Scientist: The target is an LTD domain-containing protein from Adineta, with this sequence: MEMNTNIDANASEQSNEIQAKPTVQRSAKGPVCIDECSFDGKYIQLANTSALKDADLSGWCLVRSIDNAPEISFTMPANCKLEKRKTVRIYAGNQDGGKSSCDLVSSDFDTWGVGHVIVTRLLNRDKDEKAVHIQRFLS

The starting design is a 65-residue minibinder: NDYEFYRRLRAELDRYVKRYEKSKDKKEKKIYLLAAESLDYLIDGDNEKALKKYKEFKKFVKKNL

Modelled complex:
């Protein structure tokens, strides 16, 4: 397949740089997983994959480490329930409209951050790791 | 690591839930629900409740409903 004639003039290398996508690895030890981490550090999305039970996330904690920087964290508020088969987004900073009434905002920082290796963990109230999401942009 | 173990358990749980939702036989539905509940407790790490549900599952199946 000959792609050189279409893009060899001036834009050919942009496609290659865009195609250098991050490697994403994610796992969960329970029904709640870290479903998505936005590339721009705007939000982290959790999903409850259980068809049977709502999840009580009150006091659970999201912790993010970017490269070798100190961790940042967000603790879920009281009465934080994630219904079966539903998702919730946790936004950094002040957010405009467009988020649902169930979504959360951390006002302690204005971004979840960006970097080359981004590790996000979900911890229960006992600080046991229940889910992990890893983005690697240089591998 | 143990994440792959839990992924396999989640897949098995989903299969039982789907069978439960599709079954029209009352006895079959109960079997699938008990299996799903046992796996759900096991995934949550509640080994005591998981074992209790597993024993209930085995007893119900043994009766040959």
């Amino acid at each position: 397949m000959e792609m050189n004639t279409n893009i060899d003039a001036n834009a050919s290398e942009q496609s290659n740089e865009i195609q250098a996508k991050p490697t994403v690895q994610r796992s969960a030890k329970g029904p709640v997983c870290i479903d998505e981490c936005s590339f721009d550090g705007k939000y982290i999305q959790l999903a409850n994959t259980s068809a049977l039970k709502d999840a009580d996330l009150s006091g659970w904690c999201l912790v993010r480490s970017i490269d070798n920087a100190p961790e940042i964290s967000f603790t879920m508020p009281a009465n934080c329930k994630l219904e079966k088969r539903k998702t919730v987004r946790i936004y950094a900073g002040n957010q405009d409209g467009g988020k649902s009434s169930c979504d959360l905002v951390s006002s302690d920082f204005d971004t979840w951050g960006v970097g080359h290796v981004i590790v996000t963990r979900l911890l229960n109230r006992d600080k046991d790791e229940k889910a992990v999401h890893i983005q690697r942009f240089l591998s | 690591n143990d994440y792959e173990f839990y992924r396999r358990l989640r897949a098995e749980l989903d299969r039982y839930v789907k069978r439960y939702e599709k079954s029209k036989d009352k006895k079959e539905k109960k079997i699938y629900l008990l299996a799903a509940e046992s796996l759900d407790y096991l995934i949550d790490g509640d080994n005591e409740k998981a074992l209790k549900k597993y024993k209930e599952f085995k007893k119900f199946v043994k009766k040959n409903l």

All structures and effects on binding here are computed, not measured.

The first candidate is Y3F. The binder's Tyr3, on helix 1, lies against target Ser27, Ala28, Lys29 and Val132 and hydrogen-bonds to Glu129. Does the mutation undermine what our reference, the starting design, does well?

Colleague: Yes, predicted binding is weaker, and no reliable pose emerges. Phenylalanine keeps the ring but lacks the hydroxyl, which suggests that the bond to target Glu129 matters.

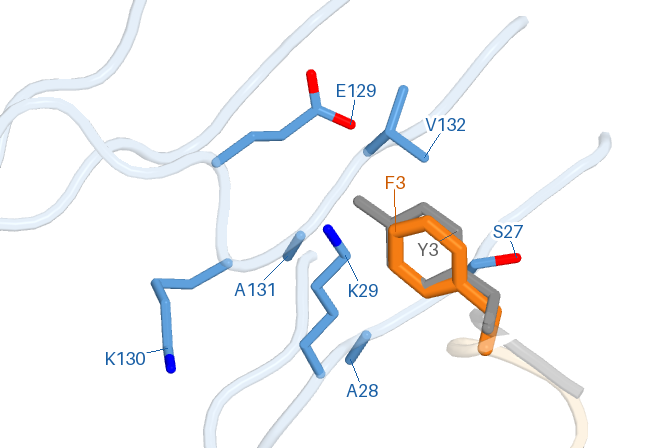
Y3F near target Ser27, Lys29, Glu129 and Val132, with the old side chain gray, the new one orange and target residues blue. The close-ups each come from a single predicted structure, whose polar contacts are dashed; the text follows the consensus of the predictions, so the two can differ.

Scientist: Next, Y3F comes with D40T. The binder's Asp40, on helix 2, touches target Leu52 and forms a salt bridge with Lys53. Is this pair bad news for binding?

Colleague: Yes, the prediction is worse, and the binder's placement is uncertain. Threonine removes a charge, but Y3F already hurts alone, so the effect of D40T is unclear.

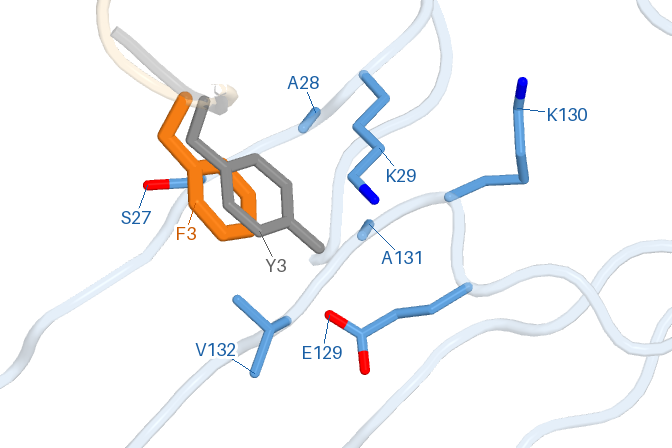
Y3F in the double mutant, overlaid on the reference pose near target Ser27, Glu129 and Val132.

Scientist: The binder's Ile43, on helix 2, rests against target Gly30. What's the binding verdict on I43A?

Colleague: Indifferent: no real change is predicted, so the reference stays. Alanine's contacts can't be assigned with confidence, but isoleucine's extra bulk seems to add little at this stage.

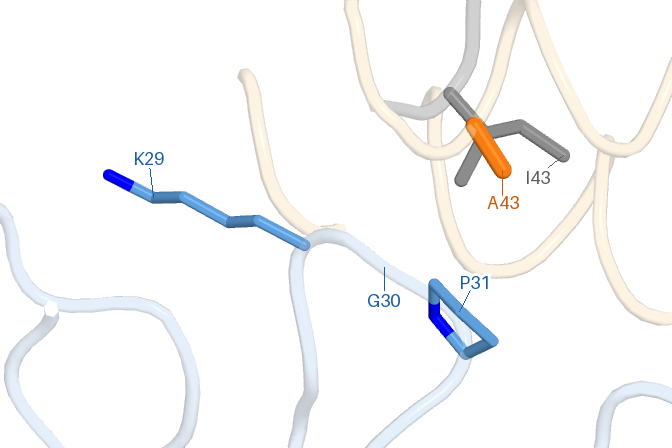
I43A beside target Lys29, Gly30 and Pro31.

Scientist: Binder Tyr6, on helix 1, touches target Lys29, while binder Asp44, on helix 2, pairs with the charge of target Lys53. What is the expected outcome of Y6D with D44A?

Colleague: Likely comparable to the reference, so neither is kept. The pose is unresolved. Both old side chains may be dispensable, or a new acid near target Lys29 may offset the lost salt bridge.

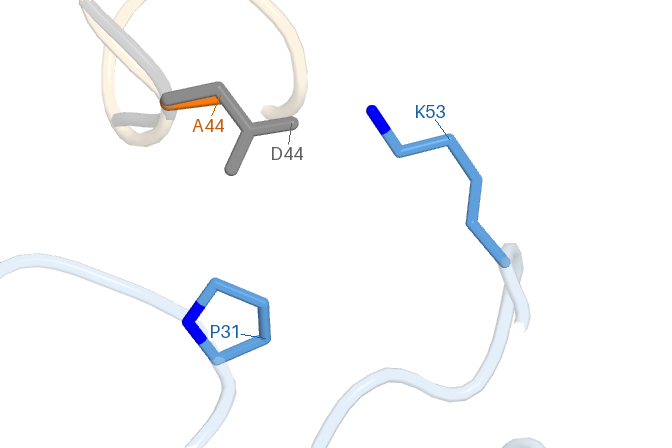
D44A, superimposed on the reference pose near target Pro31 and Lys53.

Scientist: On helix 1, binder Asp2 forms a salt bridge with target Lys29, and binder Arg10 meets target Pro31. Suppose I claim that D2Q with R10Q makes a better binder. Do you agree?

Colleague: I disagree; it is predicted to bind worse, with no dependable pose. Glutamine is polar but neutral, so either lost charge could be responsible.

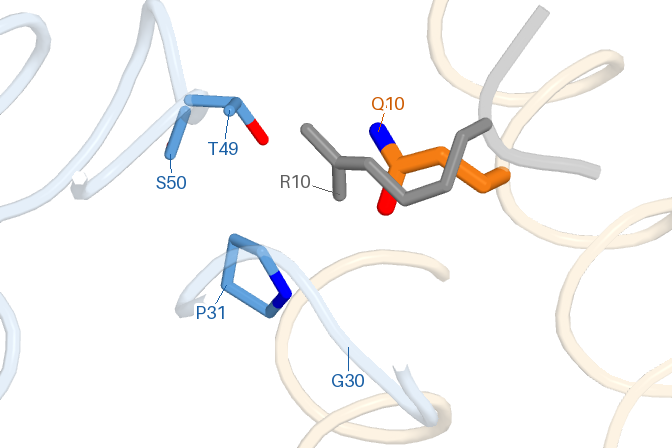
R10Q near target Gly30, Pro31, Thr49 and Ser50.

Scientist: Back to binder Tyr3, which covers target Ser27 through Lys29 and bonds to Glu129. Does Y3R reduce the binder's hold?

Colleague: Yes, the modelled hold is reduced, and the docking is uncertain. Arginine could in principle pair with target Glu129, but a flexible, charged chain is apparently a poor substitute for the aromatic ring.

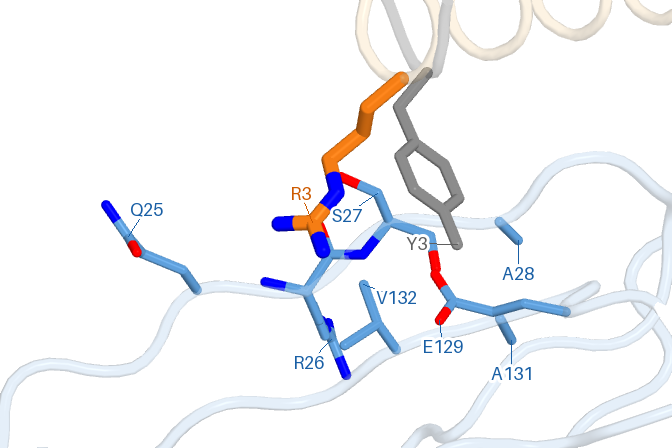
Y3R, overlaid on the reference pose near target Arg26, Ser27, Glu129 and Val132.

Scientist: Y6K with R10M replaces the binder's ring against target Lys29 and its arginine against target Pro31. Does that undermine the reference?

Colleague: Yes, computed binding falls, and the new contacts can't be trusted. Lysine may repel target Lys29, and methionine lacks arginine's charge and hydrogen-bond donors. Both candidates that remove binder Arg10 fare worse, though neither isolates it.

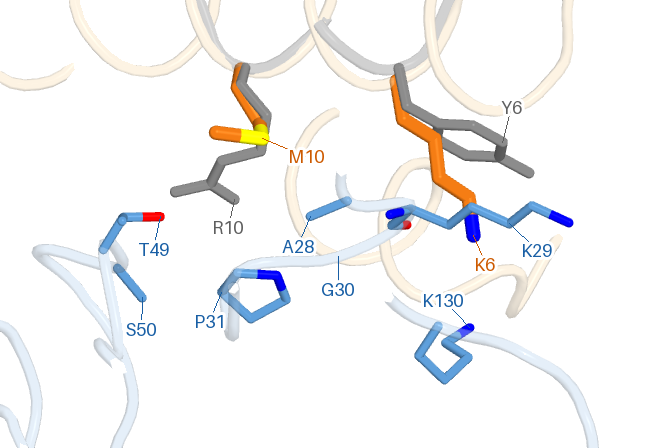
R10M and Y6K, laid onto the reference pose near target Lys29, Gly30, Pro31 and Thr49.

Scientist: Y3L puts leucine in place of the binder tyrosine that reaches target Val132 and Glu129. Is that bad news?

Colleague: Yes, binding is expected to weaken, again without a clear pose. Leucine is hydrophobic but has neither ring nor hydroxyl. Since phenylalanine and arginine also fall short, this site probably needs both features.

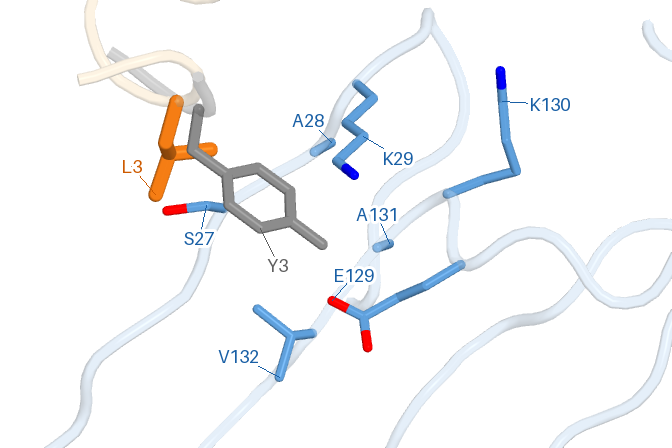
Y3L, superimposed on the reference pose near target Ala28, Lys29, Glu129 and Val132.

Scientist: The binder's Arg7, on helix 1, has no lasting contact with the target. What's the verdict on reversing its charge with R7D?

Colleague: Very favorable: predicted binding is far stronger, and this becomes the reference. Binder Asp7 sits against target Ser27 and hydrogen-bonds to it and to the backbone of Ala28. A short carboxylate can accept bonds from a hydroxyl and a backbone amide, as arginine cannot, which probably anchors the helix to this strand.

Other contacts shift too. Binder Arg10 now touches target Ala28 and bonds to the backbone of Gly30. Binder Asp2 trades its salt bridge with target Lys29 for simple contact, and binder Asp40 lets go of target Lys53.

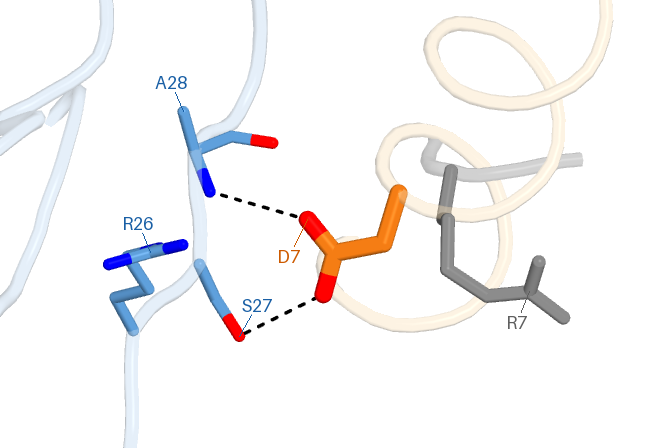
R7D beside target Arg26, Ser27 and Ala28.

Scientist: Binder Lys59, on helix 3, also makes no persistent target contact. What outcome is expected for K59E?

Colleague: Likely comparable to the reference, which keeps its lysine. Glutamate doesn't engage the target either, so the position seems too remote for its charge to matter.

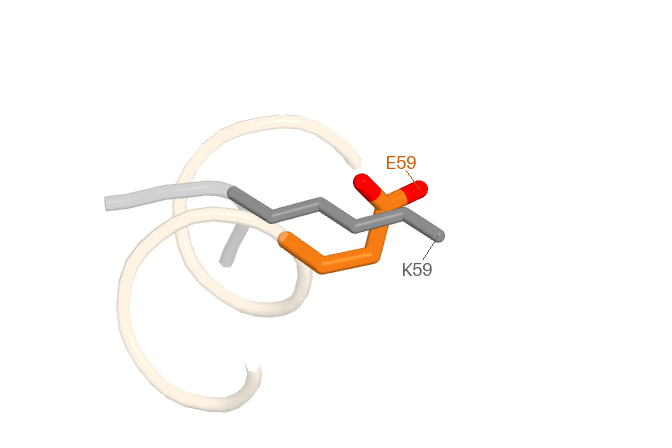
K59E, with no target residue close enough to be drawn.

Scientist: Binder Asp40 now nestles against the target loop of Ser50, Ala51 and Leu52, hydrogen-bonding to the serine and to the backbone of the other two. My claim is that D40E binds better. Agree or disagree?

Colleague: Disagree; the prediction is far worse, with no convincing pose. The charge is unchanged, so length is the likely problem: one more methylene would push the carboxylate out of register with the loop's donors.

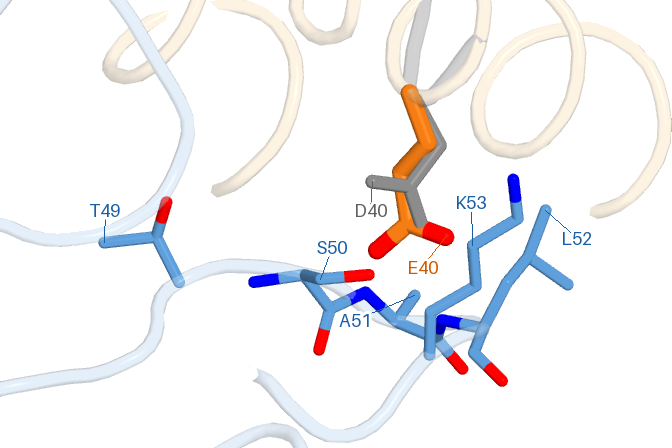
D40E, overlaid on the reference pose near target Ser50, Ala51, Leu52 and Lys53.

Scientist: D7L replaces the binder aspartate bonded to target Ser27 and the Ala28 backbone. Does it loosen the hold?

Colleague: Yes, the predicted hold drops sharply, and the binder can't be placed reliably. Leucine branches like aspartate but has no side-chain acceptor. That suggests R7D helps through the bonds aspartate makes, beyond merely removing arginine.

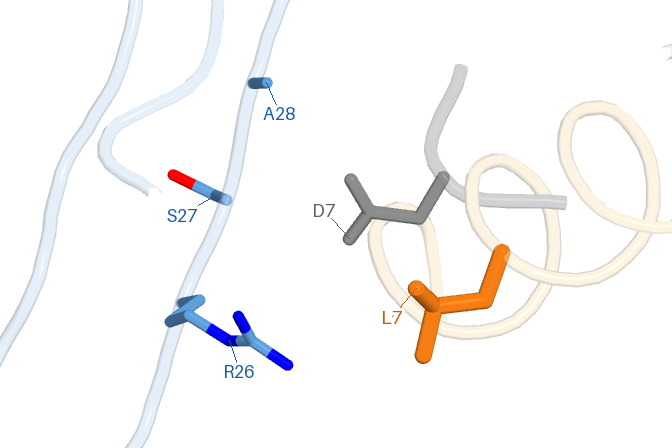
D7L next to target Arg26, Ser27 and Ala28.

Scientist: Binder Asp14, on helix 1, forms a salt bridge with target Arg85. Does D14E undermine what the reference does well?

Colleague: No, it builds on it: predicted binding improves, and the reference now carries R7D and D14E. Binder Glu14 makes the same salt bridge, so the contacts alone don't explain the gain. Its longer reach may give the charges a more comfortable geometry.

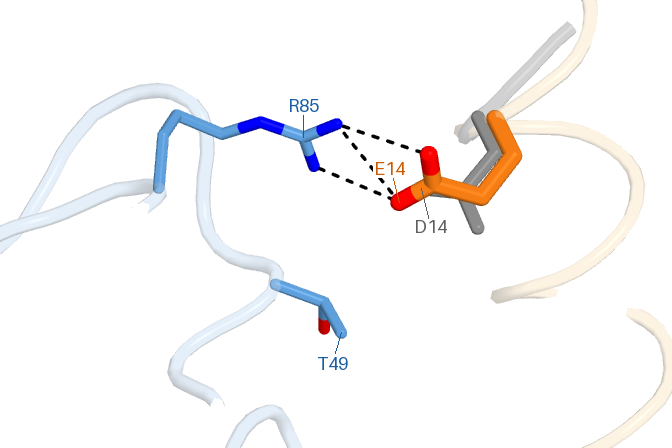
D14E near target Thr49 and Arg85.

Scientist: E14A then removes the binder's acid facing target Arg85. Is that bad news for binding?

Colleague: Yes, it is predicted to bind less well, so glutamate stays. Alanine has no stable contact with the target, which supports the idea that the salt bridge contributes.

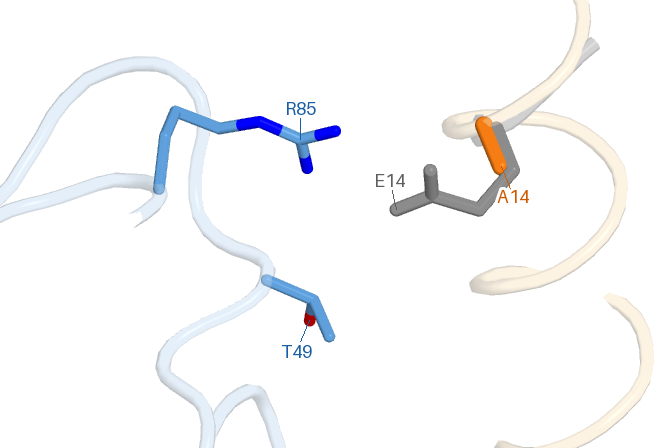
E14A near target Thr49 and Arg85.

Scientist: On helix 1, binder Leu13 only grazes target Thr49, and binder Val17 leans on target Arg85. What's the verdict on L13M with V17Y?

Colleague: Favorable: modelled binding is stronger, and both mutations join the reference. Binder Met13 settles against target Thr49, and binder Tyr17 against target Ala51. Elsewhere, binder Tyr3 gains packing with target Glu129 and Ala131, while binder Asp40 loses its bond to the backbone of target Leu52. The longer side chains plausibly fill space beside the loop, but neither can take the credit alone.

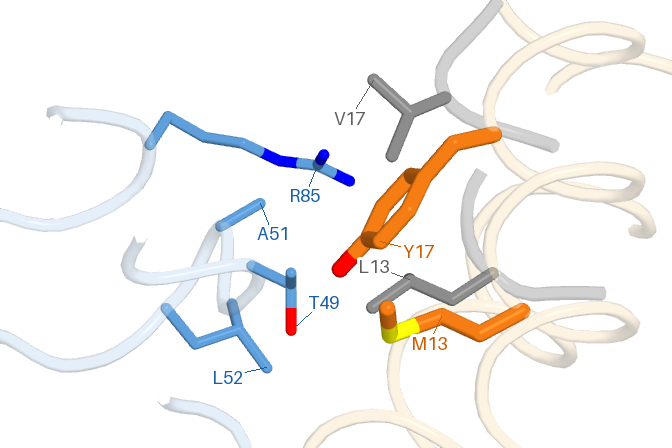
V17Y and L13M beside target Thr49, Ala51, Leu52 and Arg85.

Scientist: Binder Asp44 lies against target Lys53 in a salt bridge, and Asp46, in a binder loop, just brushes that lysine. What do you expect from D44I with D46N?

Colleague: Predicted binding is comparable, so the reference stands. Binder Ile44 contacts target Ser50 and Lys53, while binder Asn46 has no regular partner on the target. The added packing may make up for the missing charge pair.

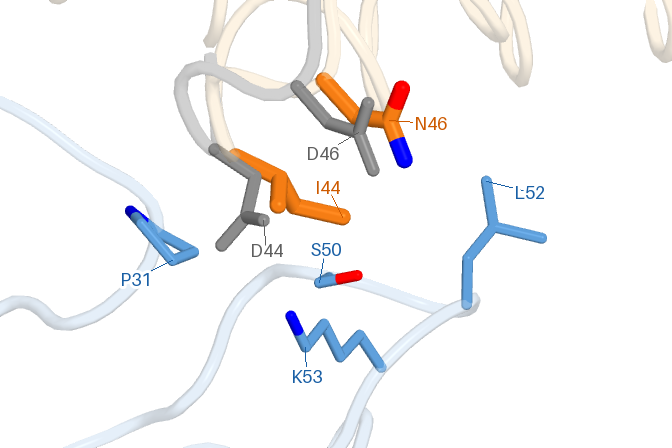
D44I and D46N near target Pro31, Ser50, Leu52 and Lys53.

Scientist: Binder Tyr41, on helix 2, rests on target Leu52 and Lys53. Would you agree that Y41F makes a better binder?

Colleague: No, it is predicted to be about equal and isn't carried forward. Phenylalanine keeps both contacts, and binder Tyr17 picks up one with target Arg85. The ring seems sufficient here, whereas the same swap at binder position 3 removes a hydroxyl that has a partner on the target.

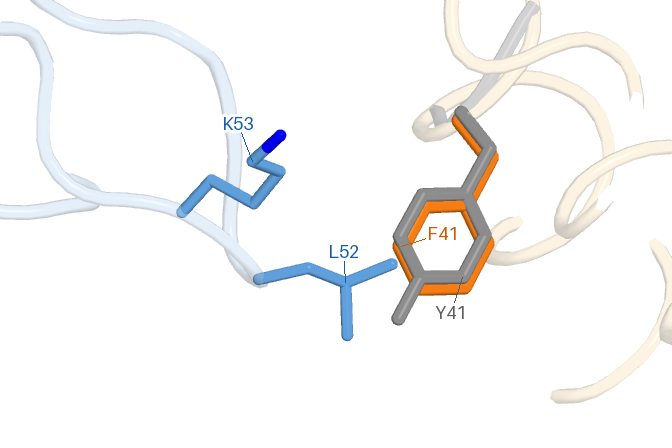
Y41F against target Leu52 and Lys53.

Scientist: Binder Asp40 still bonds to target Ser50 and the Ala51 backbone, and binder Asp44 still pairs with target Lys53. Does D40H with D44E reduce the hold?

Colleague: Yes, the computed hold is far weaker, with no trustworthy pose. I suspect the bulky histidine fits the loop poorly, since even glutamate is very costly at binder position 40, while position 44 has tolerated other changes. The pair doesn't separate the two effects, though.

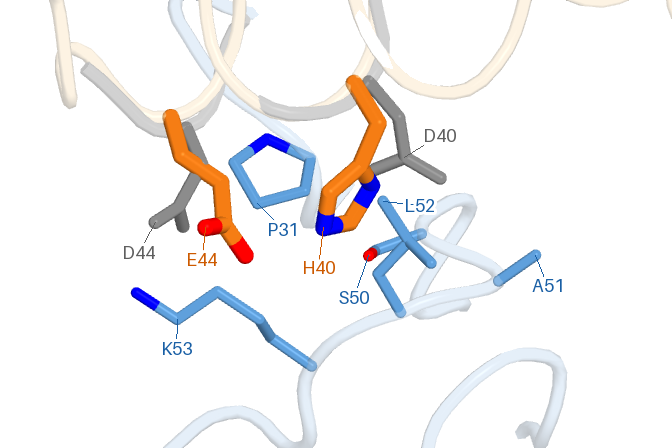
D40H and D44E, laid onto the reference pose near target Ser50, Ala51, Leu52 and Lys53.

Scientist: M13T shortens the binder side chain that meets target Thr49. Does it undermine the reference?

Colleague: Yes, predicted binding declines, so methionine stays. Binder Thr13 makes no consistent target contact. Binder Asp40 also parts from target Ser50, while binder Asp44 bonds to that serine and gives up its salt bridge with target Lys53. Binder Tyr6 gains a contact with target Gly30. Threonine is probably too short, as leucine nearly is, and its branching near the backbone suits a helix less well.

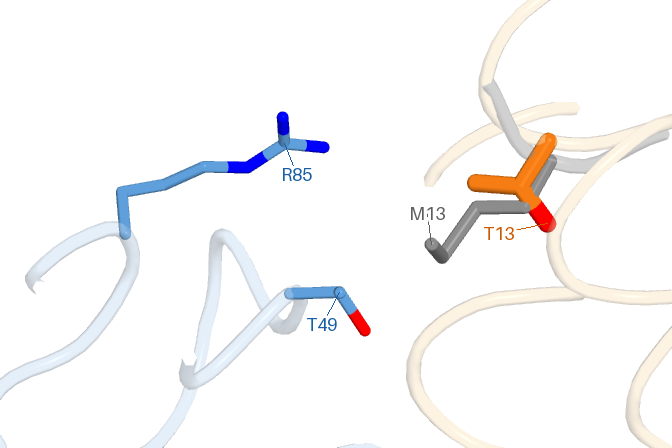
M13T near target Thr49 and Arg85.

Scientist: Which design comes out best overall?

Colleague: The one carrying R7D, L13M, D14E and V17Y. It is predicted to bind far better than the starting design, with a confidently modelled interface. Its sequence is: NDYEFYDRLRAEMERYYKRYEKSKDKKEKKIYLLAAESLDYLIDGDNEKALKKYKEFKKFVKKNL

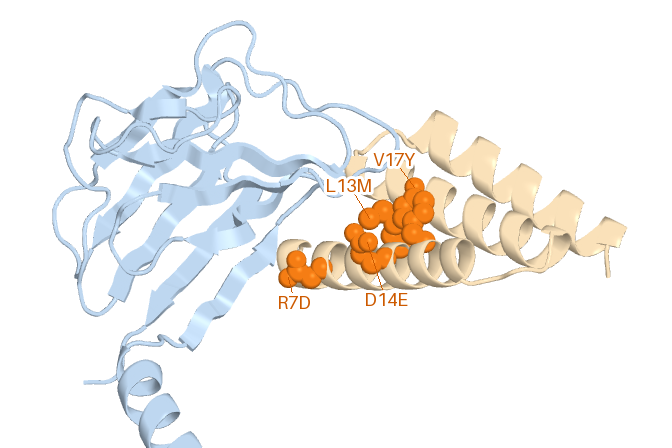
The whole final complex, with the target pale blue, the binder pale orange and the side chains that differ from the start as orange spheres.

Scientist: So what does this target want from a binder?

Colleague: The predictions favor aspartate at binder positions 7 and 40, each bonding to a target serine and the neighboring backbone, at Ser27 and Ser50 respectively. They favor tyrosine at position 3, with its ring on the target's strands and its hydroxyl at target Glu129, and the longer acid, glutamate, at position 14 opposite target Arg85. Methionine at 13 and tyrosine at 17 cover target Thr49 and Ala51, though that tyrosine's own contribution is unresolved. Binder Arg10, which ends up bonding to the backbone of target Ala28 and Gly30, looks worth keeping, although it is only ever changed as part of a pair.

Binder position 41 accepts either tyrosine or phenylalanine against target Leu52 and Lys53, and positions 43, 44, 46 and 59 appear more forgiving. The predictions argue against replacing the tyrosine at 3, putting leucine or arginine at 7, shortening 13, removing the charge at 14, or enlarging the aspartate at 40, even with its charge preserved.